Changes to a minibinder against a bacterial endonuclease/exonuclease/phosphatase domain-containing protein

Target sequence: MKIASFNINGIKARTPALLEWLKEAKPDVALLQEIKSVDEAFPREIFEELGYNVETHGQKSFNGVAILSKYPLREIERGLPGDKSDEQARWIEATICLPHEIKICCLYLPNGNPLPGPKYDYKLEWMDRLYNRAKELISSEKPSLMAGDFNIIPQAEDAASPKTG

Starting binder sequence: MRVEERDRTSADGRFSIRITLYEDDDGRVVELVATVRDEDGRVIFAMILFSRSDEFRDRLRGLFSNIRPRVVETPDGLRIAEYEFDL

Co-folded model of the target and the binder:
């Protein structure tokens, strides 16, 4: 299995480069961050023609995450749980079906600059929700994979794992 | 909790790759983490696999041995984390 993760920095401008890379590298799953497109404007058909199932969580001009998968995607969840008012498109979950089910999480963690400030407070609150979601996922019998852009975190494992044993 | 680590350097020497396996107090694997650091020591990519399923825990130990993280740079300057492993 090959899984790829990267910050695309605008899907519309980068589609030609992404298509070329997909044809050569042929990942089973690609996790994209910073698509900078609403869901309706994402160029799905081009990737579907390469055999990828496409699920997106996007917003205008900023952020956005996507899963491209050669496997069918089920149980799609958009947005990190814990704050229904949060409209920033930074998290998408889906389940892929191999001989067993695996939950795939694609994330774009807030950068939190400038420090101090409301963007930093948002990052801390978002990380707290990430920690709570990771605890829920590790408690389940379904295996989980989480990958993406962790935006200058000194220890990415601390963001996804309980700190106390 | 017990921790096993494997370290690698990318072929061009620019990236530090660490694979970490976390076990609970019973010696059962609960989590696998792959991190990629740049020359400044910043984590630029991470992938985390975790489960409490007994079947998948045995696979995580196998993945610790065979997972191959790397960074690919496209001609237009995109950095891509690739994680390759056998299931």
């Amino acid at each position: 299995m090959k899984i790829a993760s990267f910050n695309i920095n605008g899907i519309k401008a980068r589609t030609p480069a992404l298509l070329e890379w997909l044809k050569e590298a042929k990942p089973d799953v690609a996790l994209l961050q910073e698509i900078k497109s609403v869901d309706e404007a994402f160029p799905r058909e081009i990737f579907e023609e390469l055999g990828y199932n496409v699920e997106t969580h996007g917003q205008k001009s900023f952020n956005g995450v996507a899963i491209l998968s050669k496997y069918p995607l089920r149980e799609i969840e958009r947005g990190l749980p814990g704050d229904k008012s949060d409209e920033q498109a930074r998290w998408i979950e889906a389940t892929i079906c191999l001989p067993h089910e695996i939950k795939i999480c694609c994330l774009y963690l807030p950068n939190g600059n400038p420090l101090p400030g409301p963007k930093y407070d948002y990052k801390l609150e978002w990380m707290d929700r990430l920690y709570n979601r990771a605890k829920e996922l590790i408690s389940s019998e379904k295996p989980s994979l989480m990958a993406g852009d962790f935006n200058i975190i000194p220890q990415a494992e601390d963001a996804a794992s309980p700190k106390t044993g | 909790m017990r921790v096993e680590e494997r370290d690698r350097t990318s072929a061009d020497g620019r990236f530090s790759i660490r694979i970490t396996l976390y076990e609970d107090d019973d010696g059962r694997v609960v989590e696998l983490v792959a991190t990629v650091r740049d020359e400044d020591g910043r984590v630029i990519f991470a992938m985390i696999l975790f489960s409490r399923s007994d079947e998948f825990r045995d696979r995580l130990r196998g993945l610790f041995s065979n997972i191959r993280p790397r960074v690919v740079e496209t001609p237009d300057g995109l950095r891509i984390a690739e994680y390759e492993f056998d299931l």

All structures, and whether each change helped, hurt or preserved binding, were computed rather than measured.

In trial 1, the M47Y and D76G variant looked like a worse predicted binder than the parent, the best design so far. Binder Y47 kept methionine's contact with target L145 but lost A147. Glycine removed the salt bridge from binder D76 to target R14. Either loss could have mattered.

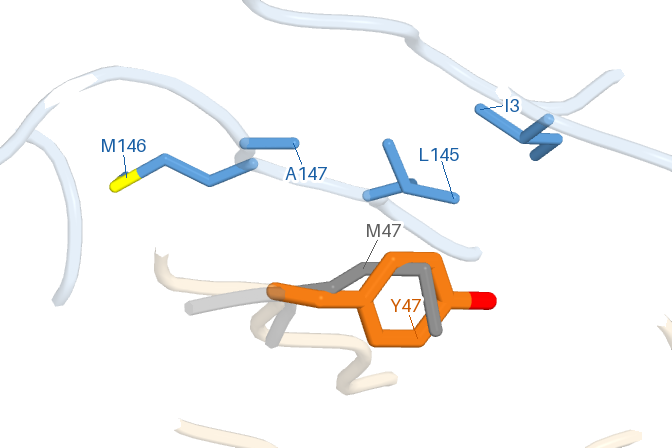
M47Y near target I3, L145, M146 and A147, with the old side chain gray, the new orange and the target's residues blue. Only one of the repeated predictions is pictured each time, with dashes for its possible hydrogen bonds; the text follows the consensus of the predictions, so the two can differ.

Following E31D, R42L and F56R in trial 2, the binder was predicted to bind more weakly. Binder position 31 made no lasting contact, and L42 settled against target I152. Binder R56 still met target P143, though a charged side chain may suit that nonpolar ring less well than phenylalanine.

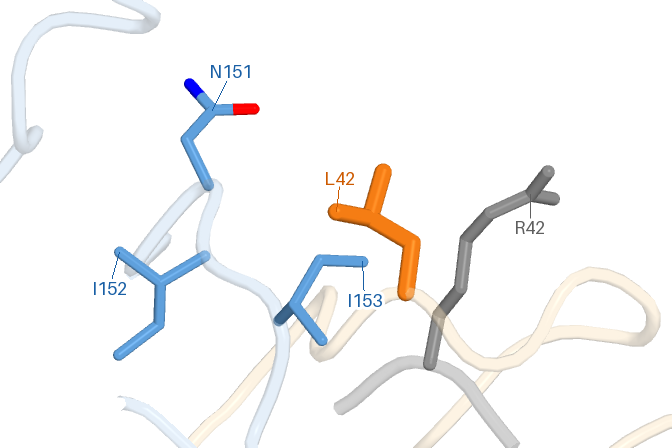
R42L near target N151, I152 and I153.

Trial 3 examined L49Y, S51R and I80L, and the result was a large predicted loss. Binder Y49 added target P143 to its L145 contact, R51 stayed against P143, and L80 still met target F6 and W21. Binder I48 traded target F150 for M146, but these modest shifts did not explain the drop.

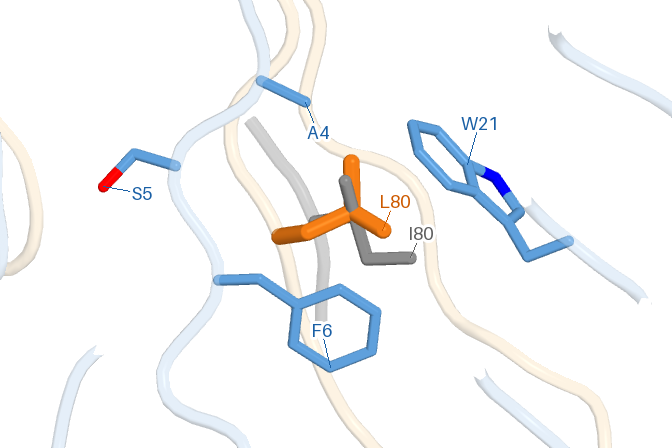
I80L near target A4, S5, F6 and W21.

For V43A, R52K and F56L in trial 4, the computed binding outlook was negative. Binder A43 only grazed the target. In the loop after binder strand 4, K52 kept target I138 but lost S139, while nearby L56 stayed on target P143. The smaller side chains may have covered this patch less well.

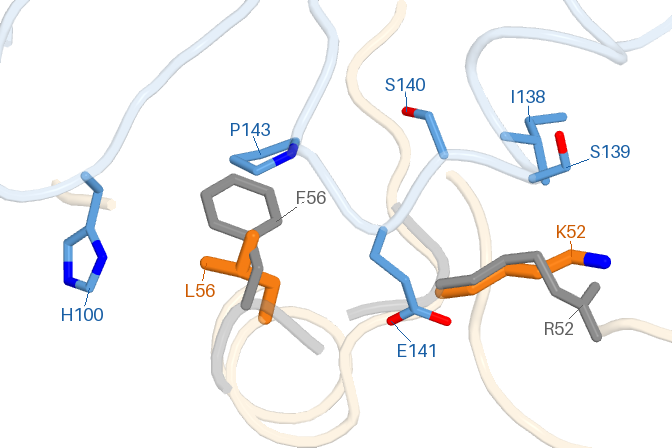
R52K and F56L near target H100, I138, S139, E141 and P143.

Introduced in trial 5, R37K, Y83N and E84N produced a large loss in predicted binding. The backbone hydrogen bond from binder position 83 to target I3 disappeared, and the binder shifted. Asparagine forms strands less readily than tyrosine, so the adjacent asparagines may have loosened binder strand 6.

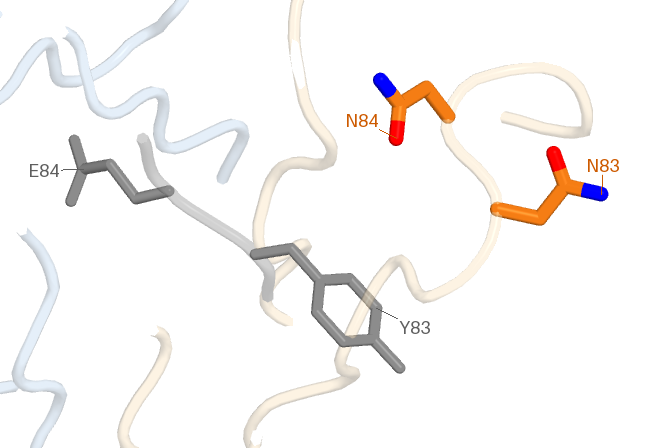
Y83N and E84N, with the old binder laid onto the new pose.

In trial 6, A46I and L49D greatly weakened the predicted interaction. In the parent's strand 4, A46 had rested against target F150 and L49 against target L145. The variant could not be placed reliably, so crowding by isoleucine and an unfavorable charge beside L145 remained guesses.

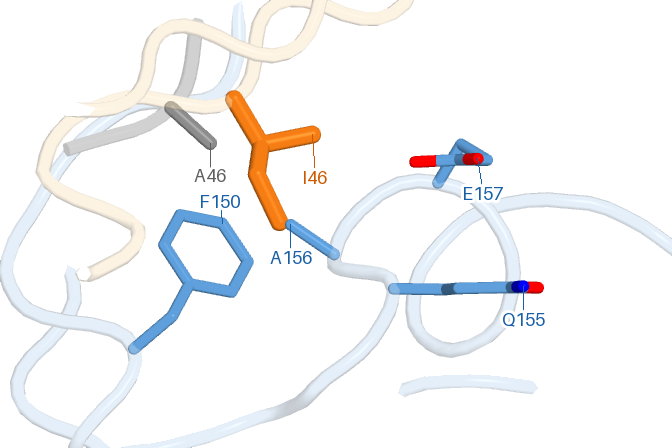
A46I laid onto the parent's pose, near target F150, Q155, A156 and E157.

The F50M and D58E variant of trial 7 looked neither better nor worse in predicted binding, and the parent stayed. Binder M50 kept the backbone hydrogen bond to target S144 and lay against target helix residues A134, L137 and I138, apparently an adequate nonpolar substitute. Binder position 58 made no lasting contact.

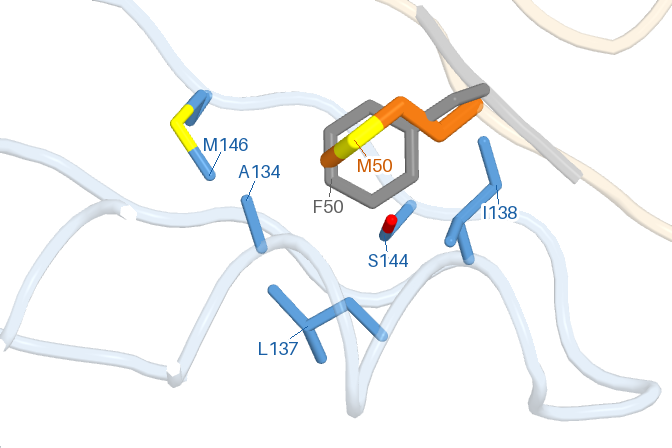
F50M near target A134, L137, I138, S144 and M146.

Following F45Y, L49A and A81I in trial 8, the binder was expected to bind about as strongly as the parent, which was retained. Binder Y45 reached target F6, G148 and D149 and hydrogen-bonded to the N7 backbone, while binder A49 largely withdrew from target L145. These effects may have cancelled. Binder I81 preserved the backbone bond to target S5.

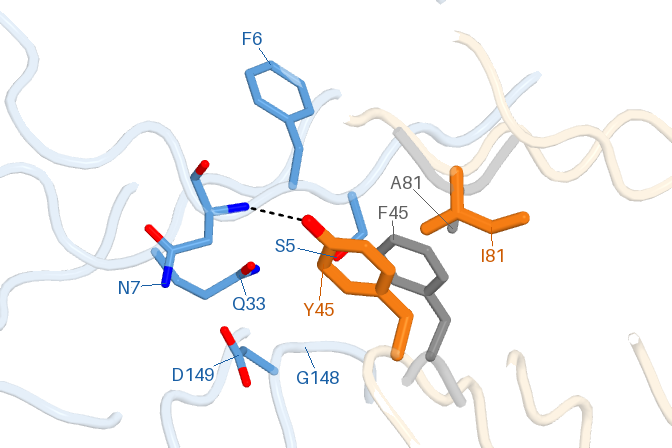
F45Y and A81I near target S5, F6, N7, G148 and D149.

Trial 9 examined F45H and R79P, and the result was a predicted gain, so both entered the parent. Binder F45 had only brushed target S5, whereas histidine hydrogen-bonded to it and also contacted target F6. A ring with polar nitrogens plausibly suited the serine better. Binder position 79 still only skimmed F6, but a contribution from proline could not be excluded.

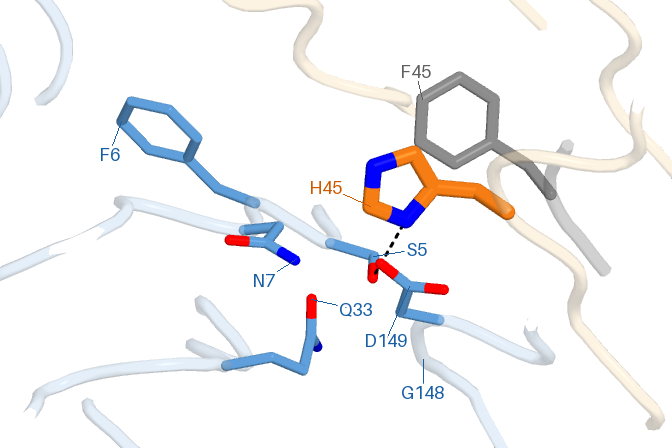
F45H near target S5, F6, N7, G148 and D149.

For R37N, M47R and L78A in trial 10, the computed outlook was strongly negative. Binder R47 lost methionine's close fit against target L145 and A147, nonpolar residues that offer a charge little compensation. Binder A78 kept target F6 but lost R14, and binder N37 gave up only a faint contact.

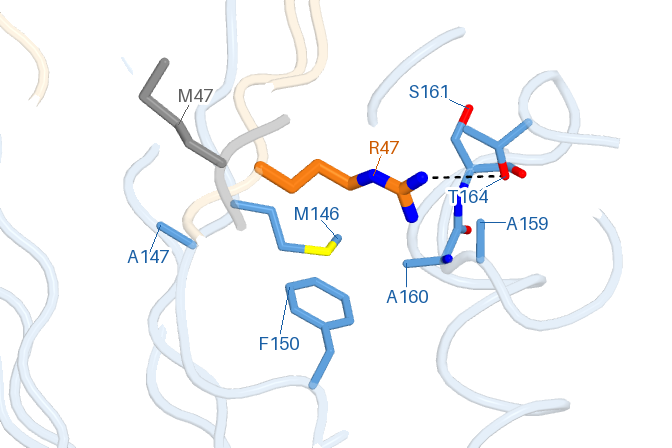
M47R near target M146, A147 and F150.

Introduced in trial 11, A46Q, F50M and E82N produced a loss in predicted binding. Binder Q46 and M50 kept their predecessors' contacts. Binder E82 had formed a salt bridge with target K2 and a hydrogen bond to target W21, and the shorter, neutral asparagine made neither, a plausible source of the loss.

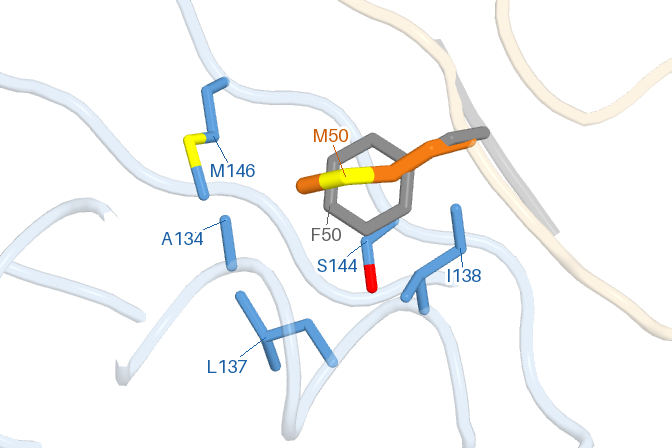
F50M beside target A134, L137, I138, S144 and M146.

In trial 12, E23Y, E31R and D86E strengthened the predicted interaction, and all were carried into the parent. None of these binder positions touched the target consistently before or after, so contacts did not explain the gain. An indirect effect through the binder's fold or its less negative charge was possible.

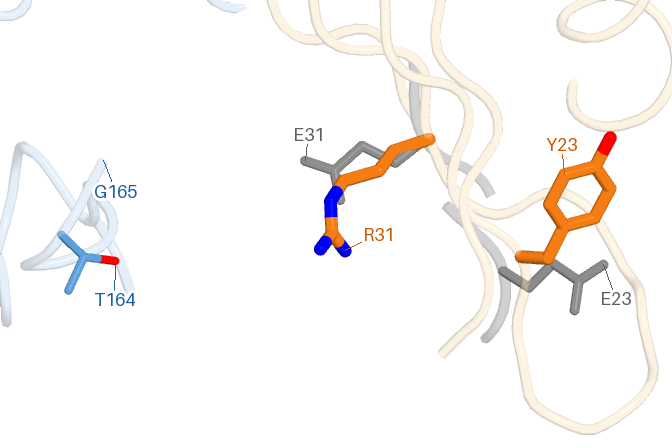
E31R and E23Y, with target T164 and G165.

The F50L, L78H and I80Y variant of trial 13 looked like a far worse predicted binder. Binder L50 kept its backbone bond but lost target L137 and M146. Binder H78 hydrogen-bonded to target R14 but left F6, and binder Y80 bonded to target W21 as binder E82 let go. The new polar contacts apparently did not repay the lost nonpolar ones.

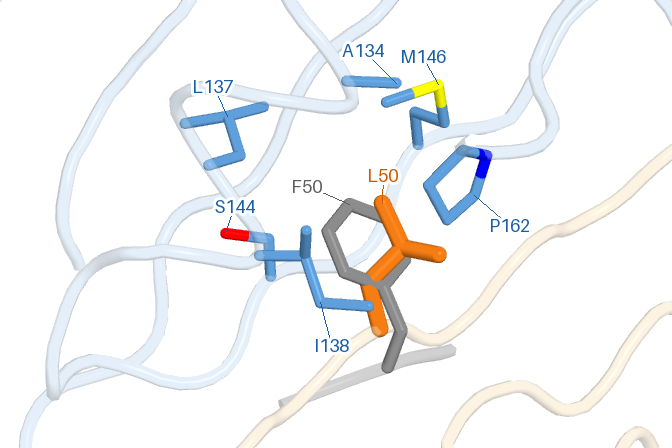
F50L near target A134, L137, I138, S144 and M146.

Following R52K and D76E in trial 14, predicted binding was about as strong as before, and the parent stayed. Binder E76 preserved the salt bridge to target R14. Binder K52 lost arginine's salt bridge to target E141 and hydrogen bond to the S139 backbone, suggesting that these were dispensable here.

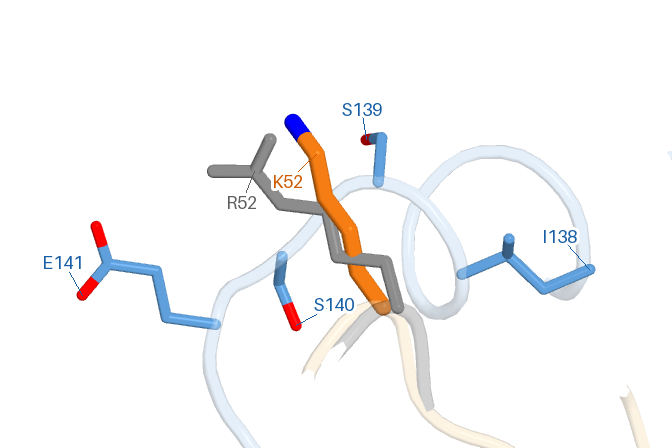
R52K near target I138, S139, S140 and E141.

Trial 15 examined H45Y and L78R, and the result was predicted parity, so neither was kept. Binder Y45 exchanged the hydrogen bond to target S5 for one to the N7 backbone. Binder R78 also bonded to N7, but left target F6 and brought a positive charge near target R14, perhaps offsetting any benefit.

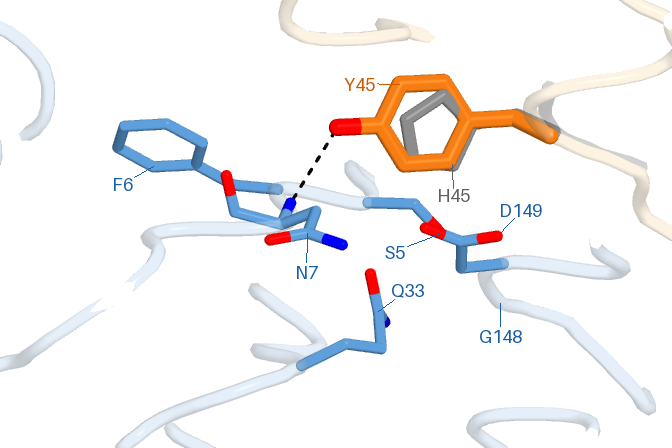
H45Y near target S5, F6, N7 and D149.

For L49R, Y83I and F85L in trial 16, the computed outlook was strongly negative. In the parent, L49 had covered target L145, Y83 had paired with the backbone of target I3, and F85 with that of target M1. No dependable placement emerged, so disruption of both binder strands was only a possible explanation.

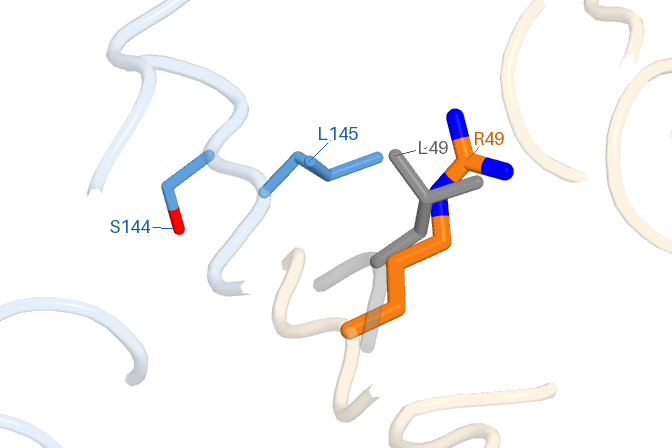
L49R near target S144 and L145.

Introduced in trial 17, H45L, F50M and D76E produced a loss in predicted binding. Binder L45, whose side chain cannot hydrogen-bond, left target S5 and F6 for D149. The other changes had each been tolerated earlier, which cast suspicion on leucine, although this time binder E76 also lost the salt bridge to target R14.

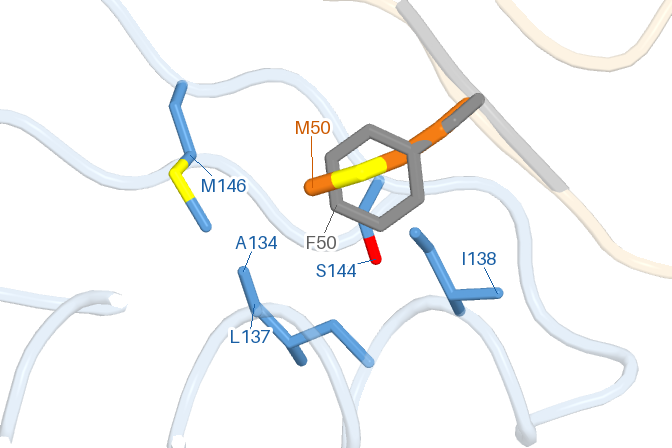
F50M with target A134, L137, I138, S144 and M146.

In trial 18, F50M, V72A and I80A weakened the predicted interaction. Binder M50 lost target L137 and M146, and binder position 72 still only grazed target W21. Binder A80 remained against target F6 and W21, but its methyl group probably covered those rings less well than isoleucine.

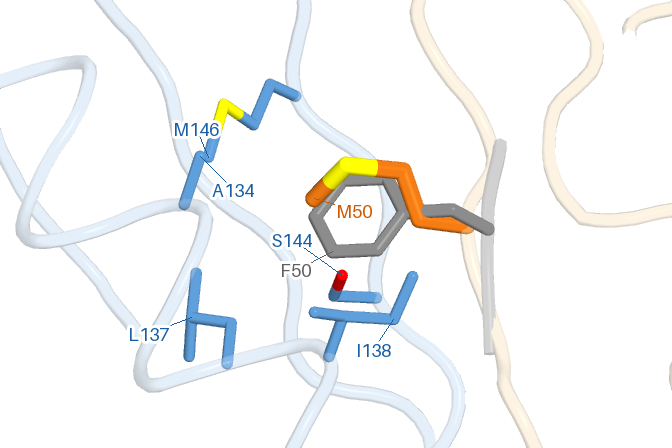
F50M among target A134, L137, I138, S144 and M146.

The best design came from trial 12 and carried E23Y, E31R, F45H, R79P and D86E. It was predicted to be a far better binder than the start, with a confidently modelled interface.

Final binder sequence: MRVEERDRTSADGRFSIRITLYYDDDGRVVRLVATVRDEDGRVIHAMILFSRSDEFRDRLRGLFSNIRPRVVETPDGLPIAEYEFEL

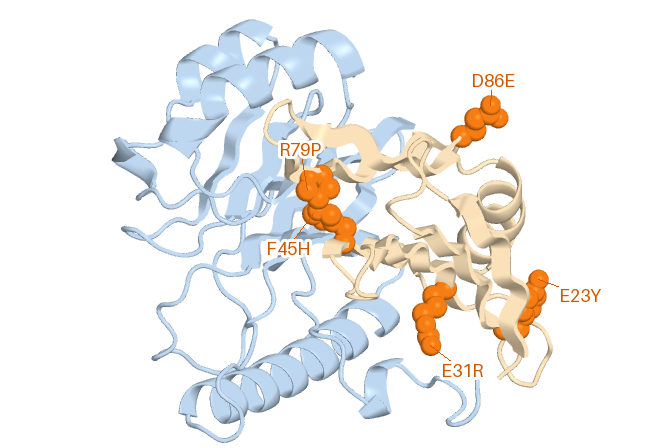
The whole final complex, with the target pale blue, the binder pale orange and side chains that differ from the start as orange spheres.

The predictions favored a binder that paired its strands with the target's. Binder A46, I48 and F50 made backbone bonds to target G148, M146 and S144, while binder A81, Y83 and F85 did the same with target S5, I3 and M1. Because changes always came in groups, the side-chain preferences along this framework were inferences.

Nonpolar side chains were favored at binder 47 and 49 beside target L145, at binder 50 against target L137 and I138, and at binder 80, where isoleucine met target F6 and W21. Alanine at 49 and methionine at 50 were each tolerated in one combination. Binder 45 was best served by a ring able to hydrogen-bond, with histidine retained and tyrosine a plausible alternative. Acidic residues at binder 76 and 82 complemented target R14 and K2.

The predictions disfavored designs that put charge at binder 47 or 49, placed asparagines at 83 and 84, removed the acid at 76 or 82, or replaced F56 or I80. Extra hydrogen bonds brought no predicted gain when nonpolar contacts were given up alongside them at binder 49, 50 or 78.